Side-chain swaps in an antibody Fv against Immunity protein 51

The starting design is an antibody Fv that sits against a mostly helical patch of Immunity protein 51 from Actinomycetes. All structures and binding effects here are computed estimates that still await testing in the laboratory.

Target, possibly one domain of the protein: MDGVEVAEIAPGEYSLSLAAGTTDVDDVISELGHEPNGYFWEGIVELLVRSEAPTLEGRFSSDPEAGAFYATSTDRNALDDLAVLLHAVAADGHRLRRLVKFAEANGFEFDD

Starting design: VH: QVQLVQSGAEVKKPGSSVKVSCKASGYDLDDDLNHWVRQAPGQGLEWIGYIFPDIVLIEYNQKFKDKATITADESTNTAYMELSSLRSEDTAVYYCARTDKGVLYWGQGTLVTVSS VL: DIQMTQSPSTLSASVGDRVTITCSASSSVTYGHWYQQKPGKAPKLLIYTTSKLHSGVPARFSGSGSGTEFTLTISSLQPDDFATYYCHQISIWSNTFGQGTKVEVK

Numbering runs sequentially along each chain, and antibody residues are labelled heavy-chain or light-chain. Heavy-chain Leu33, Tyr50, Phe52, Ile55 and Leu57 gather around target Phe102, with light-chain Ile92 alongside. Heavy-chain Asp54 forms a salt bridge with target Lys101, while light-chain Trp93 rests on target Arg50 and Ser51. Each mutant is made from the running best and compared with it.

The first mutant swaps heavy-chain leucine 33 to threonine and glycine 102 to arginine. The leucine packs on target Phe102 and Ala105, and the glycine shares a backbone hydrogen bond with that alanine. Predicted affinity falls sharply. No reliable pose emerges, so lost packing and crowding by the arginine are both possible causes.

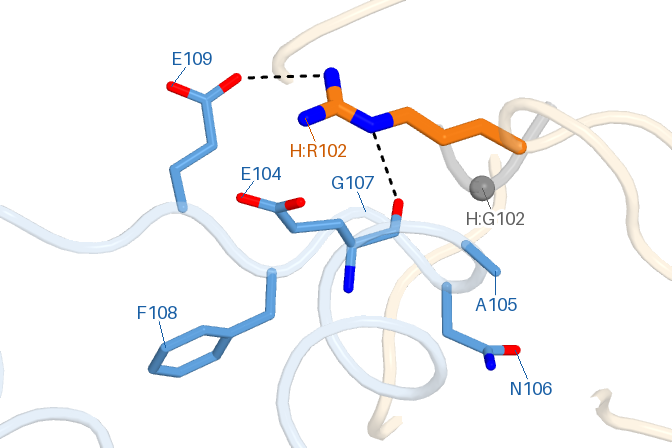
Heavy-chain glycine 102 to arginine near target Glu104 through Glu109, with the old residue gray, the new orange and the target blue. Each close-up shows one of several predicted models, with close polar atoms joined by dashes; the text goes by what most predictions agree on, which may be fewer bonds.

Light-chain serine 91, which only grazes target Asn106, is swapped to aspartate. The mutant is predicted to bind better and becomes the running best. The aspartate forms a salt bridge with target Arg50, a likely source of the gain, and light-chain Ile92 adds contacts with target Asn106 and Phe108.

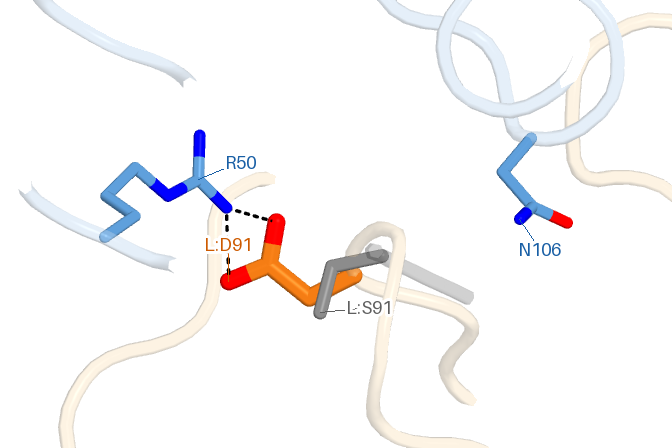
Light-chain serine 91 to aspartate, with target Arg50 and Asn106.

Next comes light-chain isoleucine 90 to asparagine, replacing a side chain that packs on target Asn106. Computed binding is about unchanged, and the swap is set aside. The new amide hydrogen-bonds to the backbone of target Asn106, apparently an even trade for the packing.

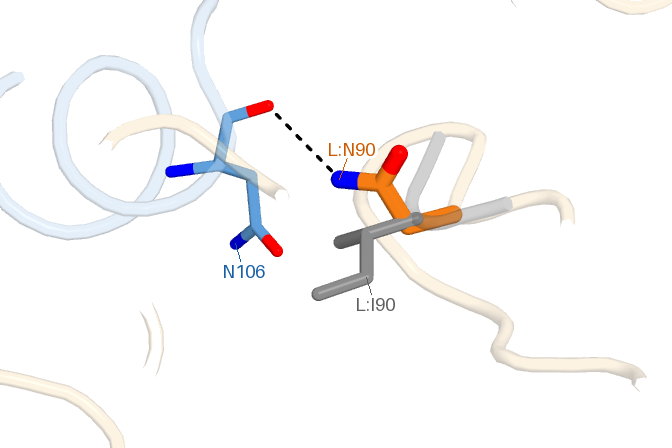
Light-chain isoleucine 90 to asparagine, beside target Asn106.

Heavy-chain aspartate 54 to glycine is paired with heavy-chain leucine 57 to tyrosine. The aspartate bridges to target Lys101, and the leucine touches target Phe102. Predicted affinity rises, and both swaps are kept. The pose shifts, with the tyrosine covering target Ser51 and Phe102, and heavy-chain Glu59 replacing light-chain Asp91 as the partner of target Arg50. The salt bridge at heavy-chain position 54 disappears. Broader aromatic packing or a more flexible loop may outweigh that loss, but the two effects cannot be separated.

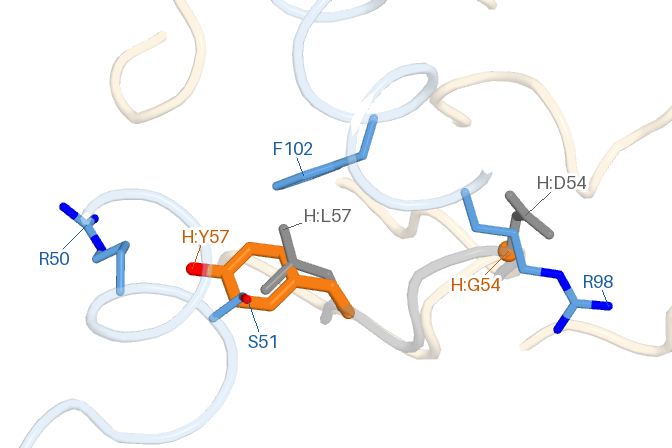
Heavy-chain leucine 57 to tyrosine and aspartate 54 to glycine, with the old binder laid onto the new pose near target Arg50, Ser51, Arg98 and Phe102.

Another mutant combines heavy-chain isoleucine 55 to leucine with light-chain isoleucine 90 to asparagine. The former isoleucine packs on target Arg98, Leu99 and Phe102, while the latter now lacks a steady contact. Computed binding goes up, making this the running best. The leucine also reaches target Glu52, and the asparagine hydrogen-bonds to the backbone of target Glu104 and Ala105. Heavy-chain Asp31 trades its salt bridge with target Lys101 for one with Arg98 and also engages target His94. Either swap may contribute, since the asparagine's earlier neutral result came in a different pose.

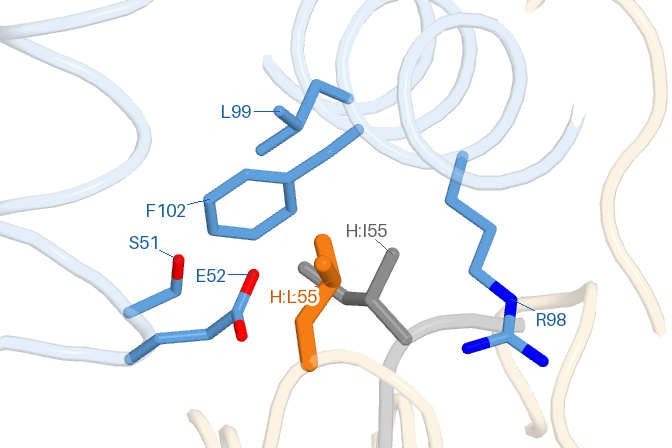
Heavy-chain isoleucine 55 to leucine, among target Ser51, Glu52, Arg98, Leu99 and Phe102.

Heavy-chain aspartate 31 to proline is tested with light-chain tryptophan 93 to lysine. The aspartate makes polar contacts with target His94, Arg98 and Lys101, and the tryptophan lies against target Leu47, Arg50 and Asn106. This mutant is predicted to bind worse and is dropped. In a shifted pose, the proline merely packs on target Lys101, and the lysine skims target Arg50 and Ser51. Losing an acid, losing a large ring or placing positive charge near an arginine could each be responsible.

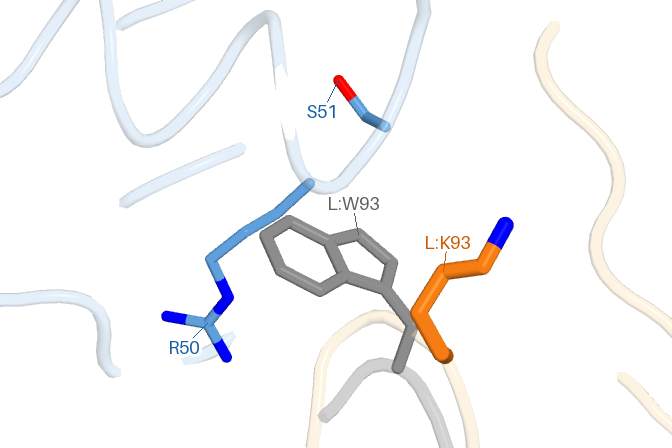
Light-chain tryptophan 93 to lysine, with the old binder laid onto the new pose near target Arg50 and Ser51.

Heavy-chain valine 56, in faint contact with target Ser51, is swapped to leucine. Predicted affinity holds roughly level, so the valine stays. The leucine makes the same marginal contact, suggesting that this side chain contributes little.

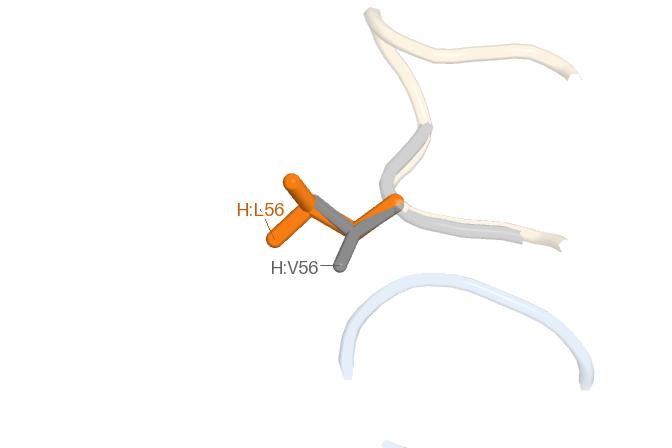
Heavy-chain valine 56 to leucine, with no target residue close enough to draw.

The swap of heavy-chain phenylalanine 52 to serine replaces a ring lying on target Arg98 and Phe102. Computed binding goes down steeply, and the phenylalanine is retained. Serine holds no steady contact. Although heavy-chain Leu33 now touches target Phe102, it probably cannot make up for the missing nonpolar surface.

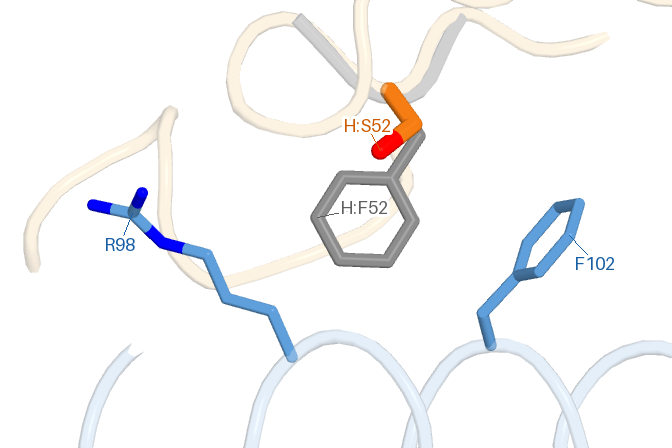
Heavy-chain phenylalanine 52 to serine, with target Arg98 and Phe102.

Heavy-chain tyrosine 57 to phenylalanine alters a residue that hydrogen-bonds to target Arg50 and packs on target Arg50, Ser51 and Phe102. The mutant is predicted to bind worse and is not kept. The packing survives, but the hydrogen bond goes, as do the salt bridges from heavy-chain Glu59 to target Arg50 and heavy-chain Asp32 to target Lys101. The hydroxyl may help position the arginine for its acidic partner.

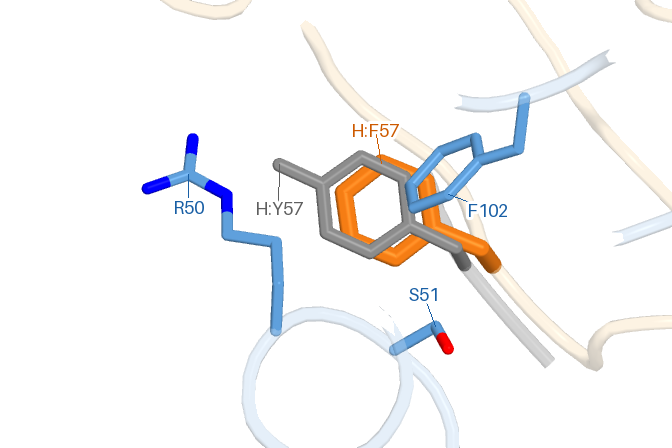
Heavy-chain tyrosine 57 to phenylalanine, with target Arg50, Ser51 and Phe102.

Heavy-chain leucine 33, which now packs only on target Ala105, is swapped to histidine. Predicted affinity rises, giving a new running best. The histidine lies against target Phe102 and hydrogen-bonds to target Asn106. A polar ring seems to suit this boundary between aromatic and amide groups, even though heavy-chain Tyr50 loses touch with target Phe102 and heavy-chain Asp32 loses its salt bridge.

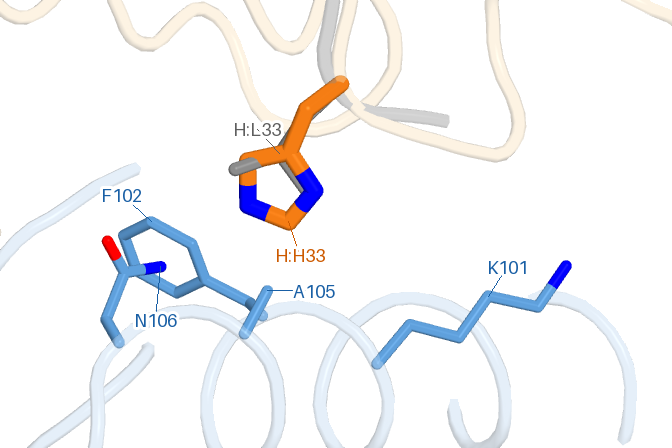
Heavy-chain leucine 33 to histidine, with target Lys101, Phe102, Ala105 and Asn106.

Heavy-chain threonine 99 to glutamine changes a residue that just brushes target Ala105. Computed binding goes down, and the threonine stays. The glutamine touches the same alanine just as lightly, so the contacts do not explain the decline.

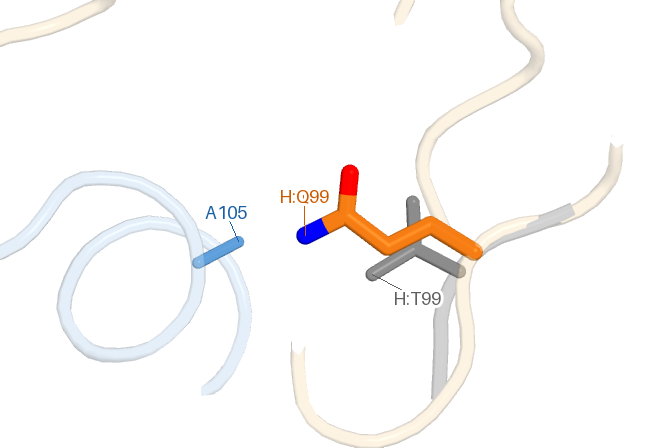
Heavy-chain threonine 99 to glutamine, near target Ala105.

One mutant joins light-chain asparagine 90 to glutamine with light-chain aspartate 91 to serine. The asparagine hydrogen-bonds to the backbone of target Ala105, while the aspartate grazes target Asn106 and Gly107. It is predicted to bind far worse and is discarded. The glutamine packs on target Ala105 and Asn106, moving its hydrogen bond to the latter, and the serine makes little contact. Heavy-chain Glu59 loses its bridge to target Arg50. The longer amide may disturb the fit, though the missing negative charge could also matter.

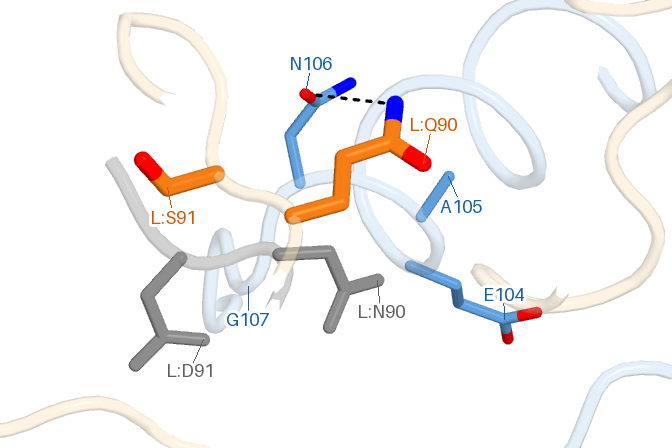
Light-chain asparagine 90 to glutamine and aspartate 91 to serine, beside target Glu104 through Gly107.

Heavy-chain tyrosine 57, still spanning target Arg50, Ser51 and Phe102, is swapped to glycine. Predicted affinity falls a long way, and the tyrosine remains. The mutant has no dependable pose. Since phenylalanine cost less here, the ring probably matters in addition to the hydroxyl.

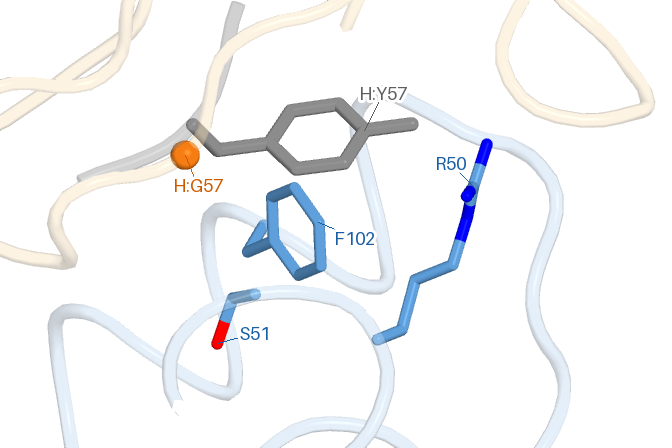
Heavy-chain tyrosine 57 to glycine, with target Arg50, Ser51 and Phe102.

Heavy-chain aspartate 30 to glutamate accompanies heavy-chain glycine 102 to phenylalanine. The aspartate has a backbone hydrogen bond with target Arg98, and the glycine now only skims target Ala105. Computed binding hardly moves, and neither swap is adopted. The glutamate forms a salt bridge with target Arg98, the phenylalanine packs on target Glu104, and heavy-chain Asp32 regains its bridge to target Lys101. These contacts may be too exposed to add much, or the swaps may offset each other.

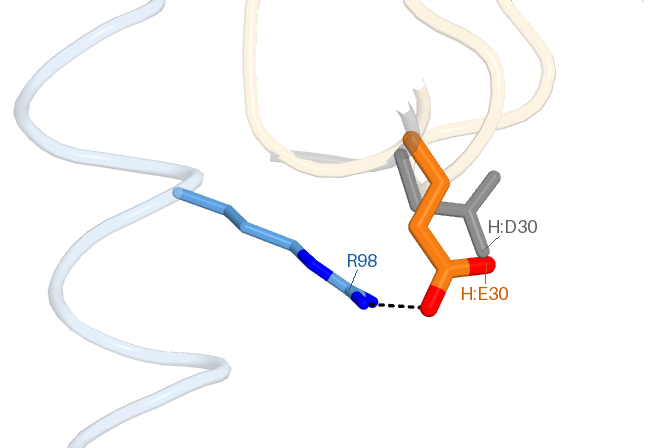
Heavy-chain aspartate 30 to glutamate, beside target Arg98.

Heavy-chain tyrosine 50, which both packs on and hydrogen-bonds to target Asn106, is swapped to lysine. The mutant is predicted to bind worse and is set aside. Lysine keeps a hydrogen bond but not the packing, and heavy-chain Tyr57 loses its hold on target Arg50. The ring may therefore support neighboring contacts as well as its own.

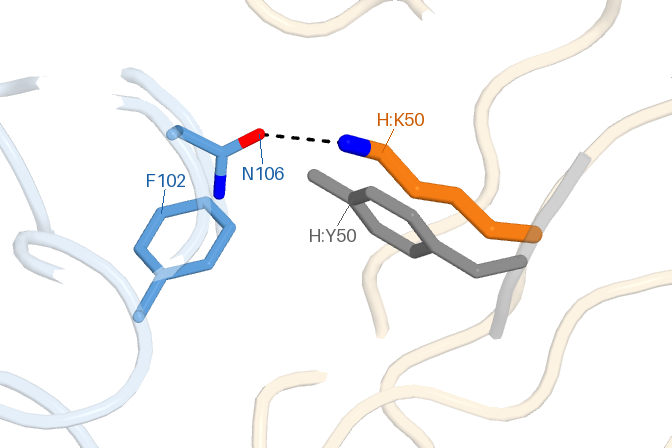
Heavy-chain tyrosine 50 to lysine, with target Phe102 and Asn106.

The swap of heavy-chain tyrosine 50 to leucine replaces the same partner of target Asn106. Predicted affinity falls, leaving the running best unchanged. Leucine makes no steady contact, and heavy-chain Tyr57 and Glu59 lose their polar links to target Arg50. Taken with the lysine result, this suggests that neither a polar tip nor hydrophobic bulk alone replaces tyrosine.

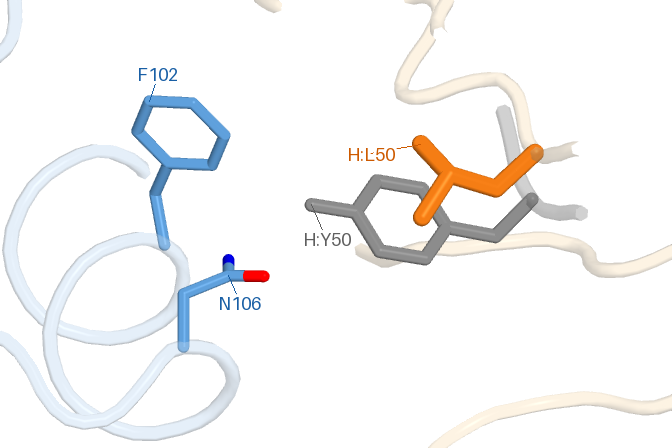
Heavy-chain tyrosine 50 to leucine, with target Phe102 and Asn106.

The best design overall carries heavy-chain His33, Gly54, Leu55 and Tyr57 with light-chain Asn90 and Asp91. It is predicted to bind far better than the starting design, and its interface is modelled with confidence.

Final design: VH: QVQLVQSGAEVKKPGSSVKVSCKASGYDLDDDHNHWVRQAPGQGLEWIGYIFPGLVYIEYNQKFKDKATITADESTNTAYMELSSLRSEDTAVYYCARTDKGVLYWGQGTLVTVSS VL: DIQMTQSPSTLSASVGDRVTITCSASSSVTYGHWYQQKPGKAPKLLIYTTSKLHSGVPARFSGSGSGTEFTLTISSLQPDDFATYYCHQNDIWSNTFGQGTKVEVK

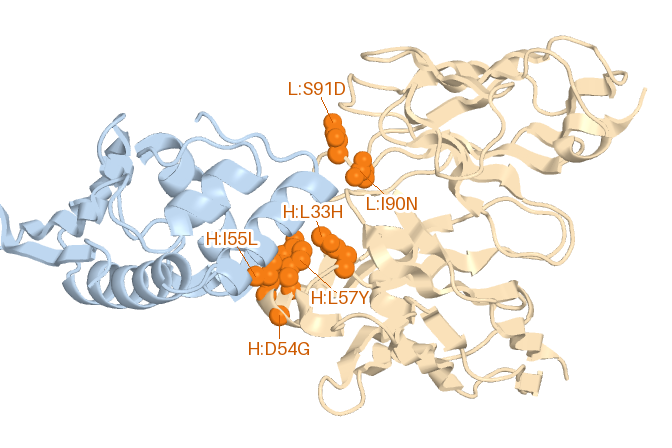
The final complex, with the target pale blue, the binder pale orange and side chains that differ from the start as orange spheres.

The predictions favor surrounding target Phe102 with rings and nonpolar side chains, here heavy-chain His33, Phe52, Leu55 and Tyr57 and light-chain Trp93. Target Asn106 suits rings that also hydrogen-bond, as heavy-chain His33 and Tyr50 do. Target Arg50 is served by the hydroxyl of heavy-chain Tyr57 and the acid of heavy-chain Glu59, and target His94 and Arg98 by heavy-chain Asp31. A short amide at light-chain position 90 reaches the backbone of target Ala105. The predictions argue against replacing the aromatic residues at heavy-chain positions 50, 52 and 57, or putting glutamine at heavy-chain position 99. Proline at heavy-chain 31, lysine at light-chain 93, glutamine at light-chain 90, threonine at heavy-chain 33 and arginine at heavy-chain 102 also warrant caution, although each was tested only alongside another swap.